Interviewer: What surface of the target does this nanobody cover?

Designer: A mostly helical face and the neighboring strand and loops of a CXXX repeat peptide modification system protein from Bacteroidales. The structures and outcomes discussed here all come from computation rather than measurement.

Interviewer: The target sequence is: MATKRIVGQVLPEERDEIQQLFERRNGLNELARIVTADNIELYEKLVKDLGETGTRFHQWWERMEQKYQWEGCDDSSWEINFNTCDIYLVGGQCDGCGA

The starting nanobody, numbered straight along its chain, is: QVQLQESGGGLVQPGGSLRLSCAASGFTLSSYFNFWVRQAPGEGREWVSVISPDGSHQYYADSVKGRFTIARDNVKNTLYLLMDSLKSDDTAVYYCAAYPLKPSISNRYDHWGQGTQVTVSS

Folding the sequences together gives this model.
Amino acid sequence: MATKRIVGQVLPEERDEIQQLFERRNGLNELARIVTADNIELYEKLVKDLGETGTRFHQWWERMEQKYQWEGCDDSSWEINFNTCDIYLVGGQCDGCGA
Amino acid sequence: QVQLQESGGGLVQPGGSLRLSCAASGFTLSSYFNFWVRQAPGEGREWVSVISPDGSHQYYADSVKGRFTIARDNVKNTLYLLMDSLKSDDTAVYYCAAYPLKPSISNRYDHWGQGTQVTVSS
């Protein structure tokens, strides 16, 4: 189990956005495992959706980081609990441990 | 240490060409979908191009189709974007990204570079 602690929280509507992106990304990843590259039209739609969904997923984290300015460092990451809207700092050797 | 490092950006005149590079270290690009994504000033990020993990398929946004070419050198573990017939609308910071096939609730499994500036101006 990785070391993690709560560093913040997001609003329910912000949680809803990232949860929908996460679930859509799960579905696209499952499809990517079974669709062959020989079905070019379906594969093209899949990779376009992966790109769009992945970009929105990344931008959500960027927007929340800018808005809330949670504790973090280069070797750590953030995770969200969809039930509580809590944001956890996971892993890394953050110099913030003095707080 | 996982890193994506973009290079090759710069100032270019309309109609010009550039080649962007993205060197990966700490992981293998061909195990991921590899994307070029761009962000113009004051805009959201926009995907530009993608290459499949096995390299067999390349796809492009309509705005760049026919002008840009994505390529990957698996020996050098480097992704490229060859940009021709550049327009002022192509002015943006260009990022490379690698998206794993495994989903996560974390921000840590997607790999992104720091970006390289492309400016198309007369």

Each step mutates the parent, the best design so far. What happens with K102→R in CDR3?

Designer: K102 only grazes target N29. Predicted binding is essentially unchanged, and the parent stays. Arginine grazes the same residue, so this side chain probably contributes little.

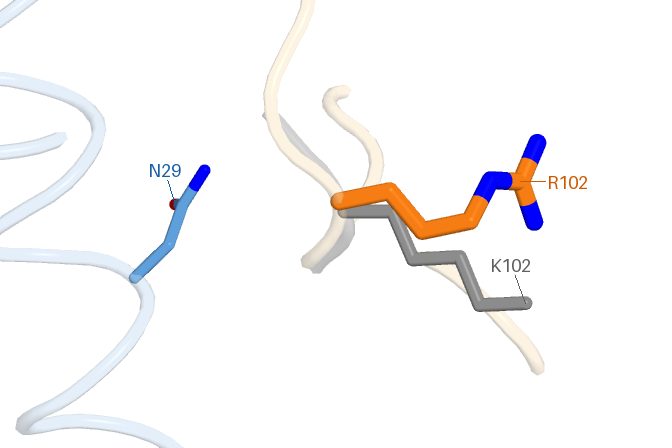
K102→R beside target N29, with the old side chain gray, the new one orange and target residues blue. Here and below, any dashes link polar atoms that lie close in one sampled model; the text counts only contacts that most of the models share.

Interviewer: What about F33→N in CDR1?

Designer: F33 rests against target A32 and L50. The mutation reduces predicted binding, so F33 stays. The variant cannot be placed reliably, but a small polar amide is plausibly a poor substitute for a ring on this nonpolar patch.

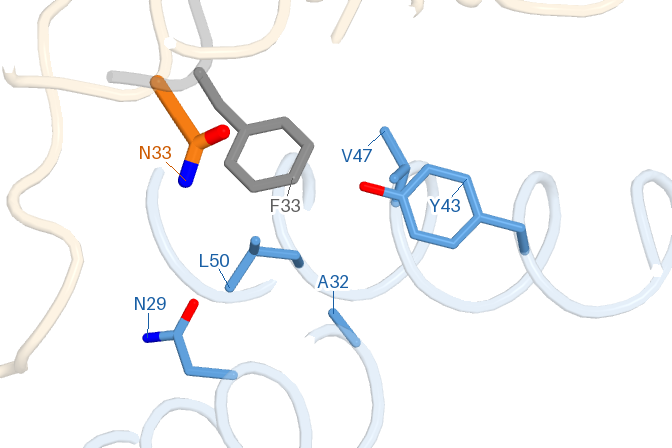
F33→N with target N29, A32, Y43, V47 and L50.

Interviewer: And Y99→I in CDR3?

Designer: Y99 lies against target L50, G51 and G54 and hydrogen-bonds to target T55, including its backbone. Predicted binding is improved, and this becomes the parent. I99 keeps only the contact with target L50. Nearby, binder P100 gains a backbone hydrogen bond to target R25 and binder I105 pairs backbones with target I80, while binder L101 loses its bond to target N29. The smaller residue may let the loop settle better.

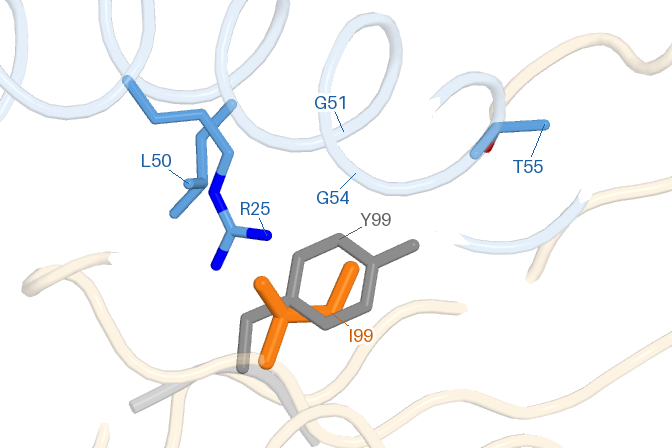
Y99→I with target R25, L50, G51, G54 and T55.

Interviewer: How does P100→L fare next door?

Designer: P100 bonds to target R25 through its backbone. Leucine improves predicted binding and is carried forward. That bond persists, and binder L101 now also touches target L28. Since the new side chain adds no contact of its own, the benefit may come from releasing proline's constraint on the loop.

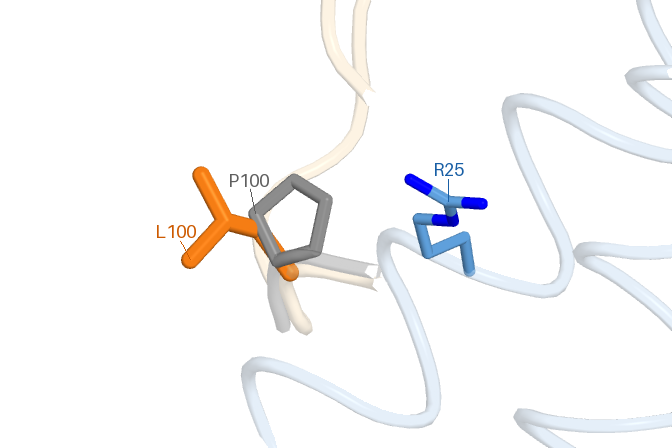
P100→L beside target R25.

Interviewer: What does S104→G do?

Designer: S104, in CDR3, just brushes target F22 and F57. Predicted binding improves, so G104 joins I99 and L100 in the parent. Glycine's contacts are equally faint, but binder Y109 now meets target R25, and a bond from binder S106 to the backbone of target W78, seen in the starting design, reappears. Glycine may permit a turn that seats its neighbors better.

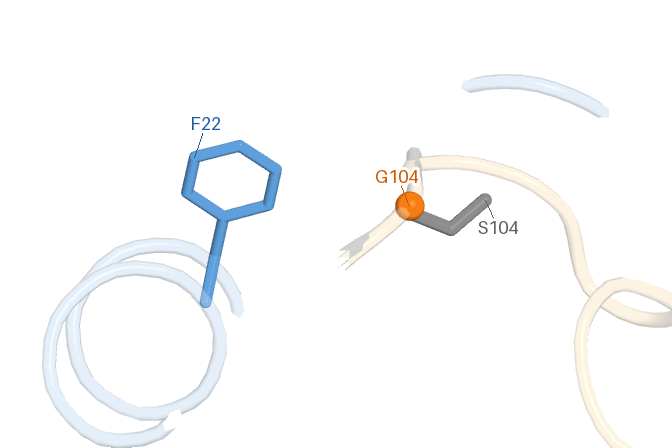
S104→G beside target F22.

Interviewer: And S106→Y?

Designer: S106 makes that hydrogen bond to target W78, on the strand. Predicted binding is greatly reduced, and serine stays. No dependable pose emerges, so it is only an inference that tyrosine is too large to put its hydroxyl where serine does.

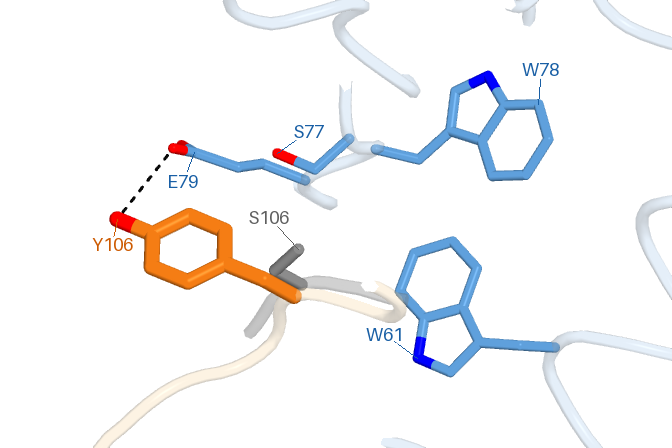
S106→Y with target W61, S77, W78 and E79.

Interviewer: Further along CDR3, what about R108→N?

Designer: R108 hydrogen-bonds to the backbone of target D74 and S76 and leans on target S77. This step reduces predicted binding and is dropped. N108 still touches target S77, as binder N107 now does, but both hydrogen bonds are gone. Asparagine is probably too short to reach that target loop.

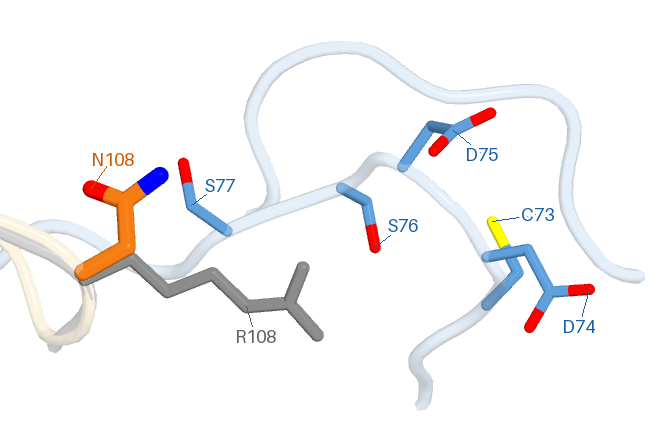
R108→N with target C73, D74, D75, S76 and S77.

Interviewer: What comes of N107→V?

Designer: N107 sits against target W61 and W78, pairs backbones with W78 and makes a further hydrogen bond to its backbone. There is a large reduction in predicted binding, so N107 stays. The variant's placement is uncertain, but valine's side chain cannot hydrogen-bond, which may weaken the hold on the strand.

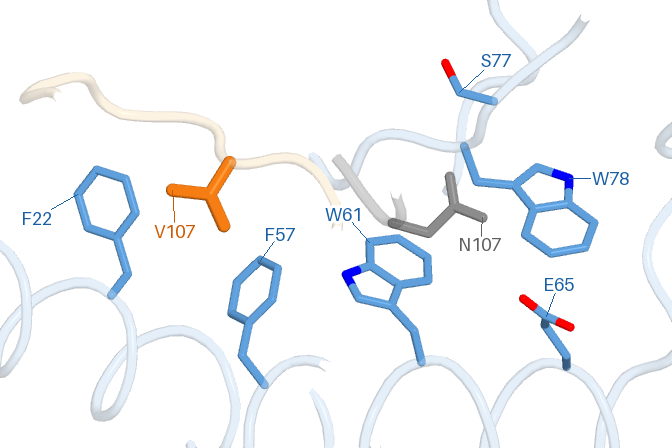
N107→V, with the variant laid onto the parent's pose, near target F57, W61, S77 and W78.

Interviewer: Back in CDR1, how about F35→S?

Designer: F35 covers target V47, L50 and G51. Predicted binding falls sharply, and the parent is kept. There is no trustworthy pose to inspect. A glycine in a helix leaves a shallow space that a ring can fill, and serine would probably leave that space at target G51 empty.

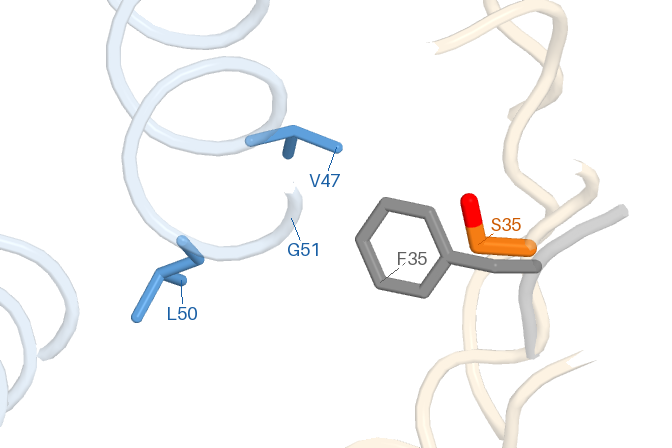
F35→S with target V47, L50 and G51.

Interviewer: What happens with S106→G?

Designer: The parent's serine bonds to the backbone of target W78. Glycine greatly reduces predicted binding and is not kept. G106 has no stable target contact, binder P103 loses target F22, and binder I105 loses both target F82 and its backbone bond to target I80. Together with the tyrosine result, this suggests the position needs a side chain that is both small and able to hydrogen-bond.

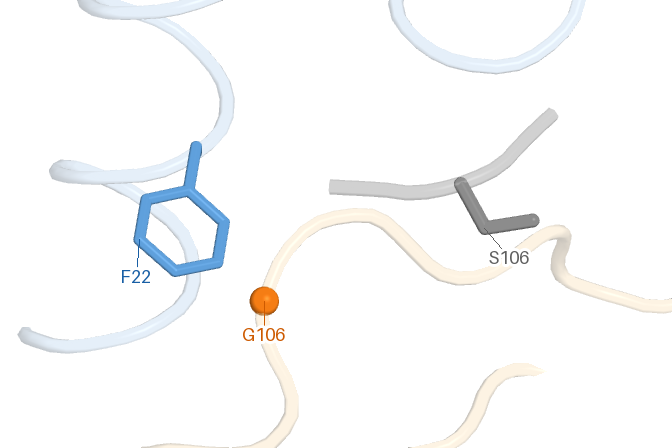
S106→G, with the parent laid onto the variant's pose and target F22 shown.

Interviewer: And G104→M?

Designer: G104 lies at the edge of contact with target F22 and F57. Predicted binding is much reduced, so glycine remains. Methionine presses on target R25 and F57, binder K65 gains a salt bridge to target E44, and binder P103 reaches target N29. However, binder P103 and Y109 lose target R25, and binder R108 loses its bond to target D74. Bulk here seems to displace the loop, consistent with glycine also outranking serine.

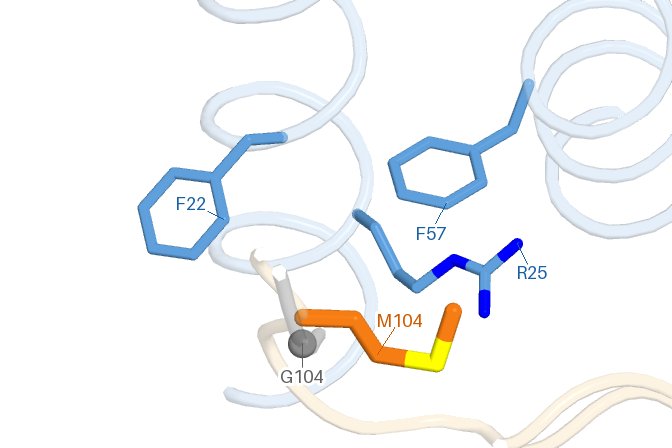
G104→M with target F22, R25 and F57.

Interviewer: How does K102→Q compare?

Designer: In this parent, K102 skims target R25 and N29. Predicted binding stays about level, and lysine is retained. Q102 makes a backbone hydrogen bond to target R25, with no evident benefit. Lysine, arginine and glutamine all appear acceptable, so the positive charge seems dispensable.

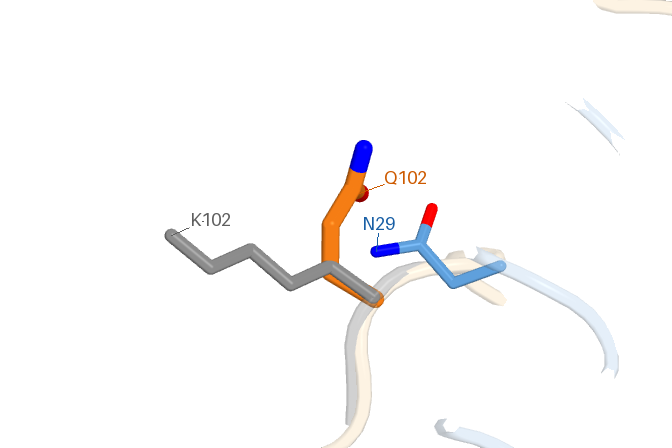
K102→Q beside target N29.

Interviewer: What about I105→Y?

Designer: I105 nestles among target F22, E79 and F82 and pairs backbones with target I80. The mutation strongly reduces predicted binding, so I105 stays. The new contacts cannot be assigned with confidence. A longer ring with a polar tip may not fit while the backbones remain paired.

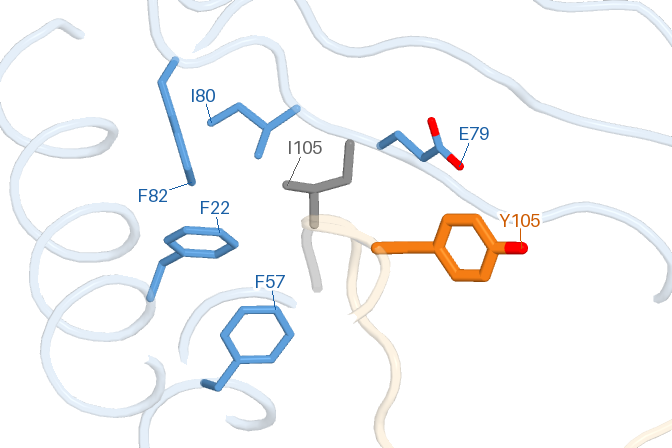
I105→Y, with the variant laid onto the parent's pose, among target F22, F57, E79, I80 and F82.

Interviewer: And D110→G?

Designer: D110, near the end of CDR3, forms a salt bridge with target R25. Predicted binding drops steeply, and aspartate is kept. G110 makes no lasting contact. Binder Y109 gains contacts with target F57 and H58, including a hydrogen bond to the latter's backbone, while binder F35, I99 and L101 lose target V47, L50 and L28, respectively. The salt bridge may therefore help position the wider interface.

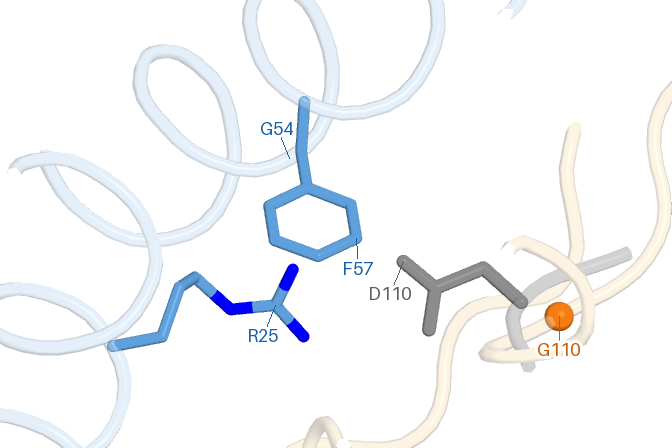
D110→G with target R25, G54 and F57.

Interviewer: What does F33→I do?

Designer: In the current parent, F33 lies against target Y43, V47 and L50. Predicted binding is greatly reduced, and the parent stands. I33 only brushes target L50, and a new salt bridge from binder K65 to target E44 does not compensate. Since asparagine and isoleucine both do worse, the ring's breadth probably matters as well as its nonpolar character.

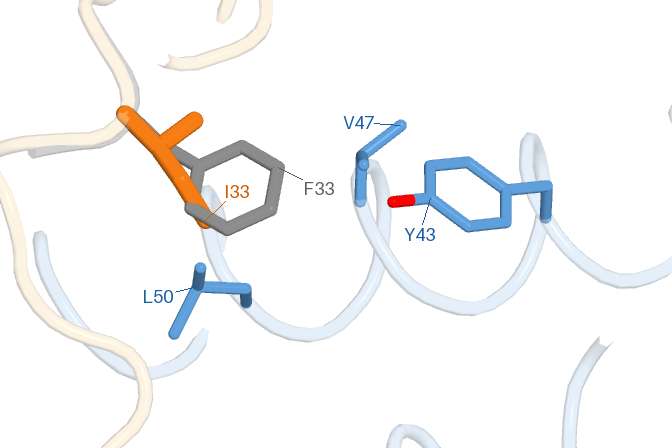
F33→I with target Y43, V47 and L50.

Interviewer: How about L101→V in CDR3?

Designer: L101 touches target L28, N29, A32 and L50. Valine reduces predicted binding and is not carried forward. It touches the same residues, so those contacts alone do not explain the result. Binder P103 gains target N29, while binder F35 loses target V47 and binder Y109 loses target R25. The shorter side chain may shift how the binder sits.

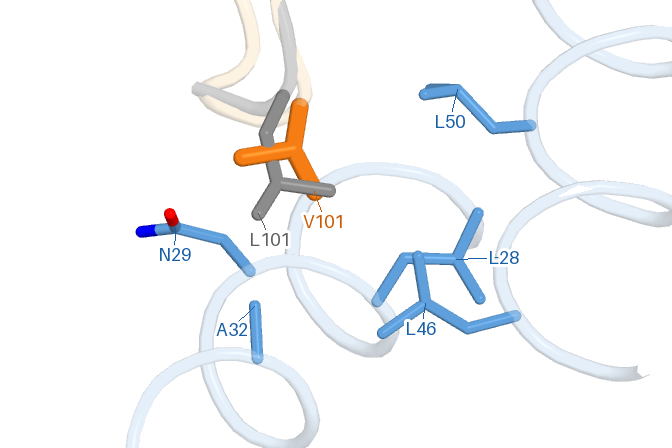
L101→V with target L28, N29, A32, L46 and L50.

Interviewer: Which design ranks best overall?

Designer: The one carrying Y99→I, P100→L and S104→G. Its predicted binding is greatly improved over the start, and its interface is modelled with confidence.

Its sequence is: QVQLQESGGGLVQPGGSLRLSCAASGFTLSSYFNFWVRQAPGEGREWVSVISPDGSHQYYADSVKGRFTIARDNVKNTLYLLMDSLKSDDTAVYYCAAILLKPGISNRYDHWGQGTQVTVSS

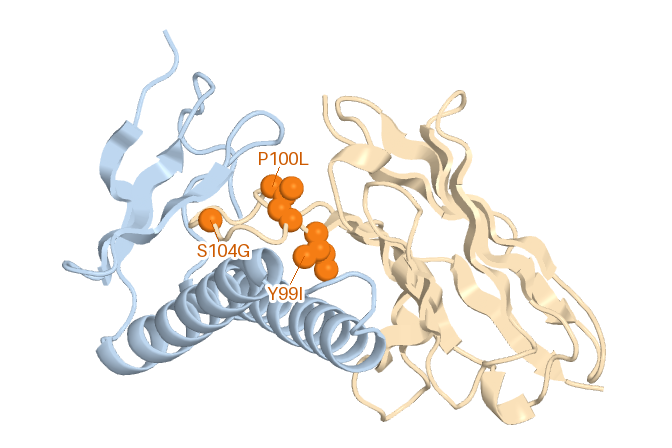
The whole final complex, with the target pale blue, the binder pale orange and the changes Y99→I, P100→L and S104→G as orange spheres.

Interviewer: So what does this target want from a binder?

Designer: On the helices, the predictions favor broad nonpolar cover: aromatic rings at binder 33 and 35 over target V47 and L50, and leucine at 101 reaching target L28 and A32. Isoleucine at 99, leucine at 100 and glycine at 104 are preferred, apparently for how they let CDR3 settle.

Along the target's strand, they favor a compact nonpolar side chain at binder 105 and the small hydrogen-bonding S106 and N107, with backbone pairing to target W78 and I80. Binder R108 supplies the reach to the adjoining loop, and binder D110 the negative charge for target R25. Binder R45, W47, V50, H57, Y59 and W112 also contact the helices, but no step tests them.

Binder position 102 tolerates the long polar alternatives tried. The predictions disfavor adding bulk at 104 or 105, shrinking 33, 35 or 101, and giving up the polar interactions at 106, 107, 108 or 110, even when new contacts appear elsewhere.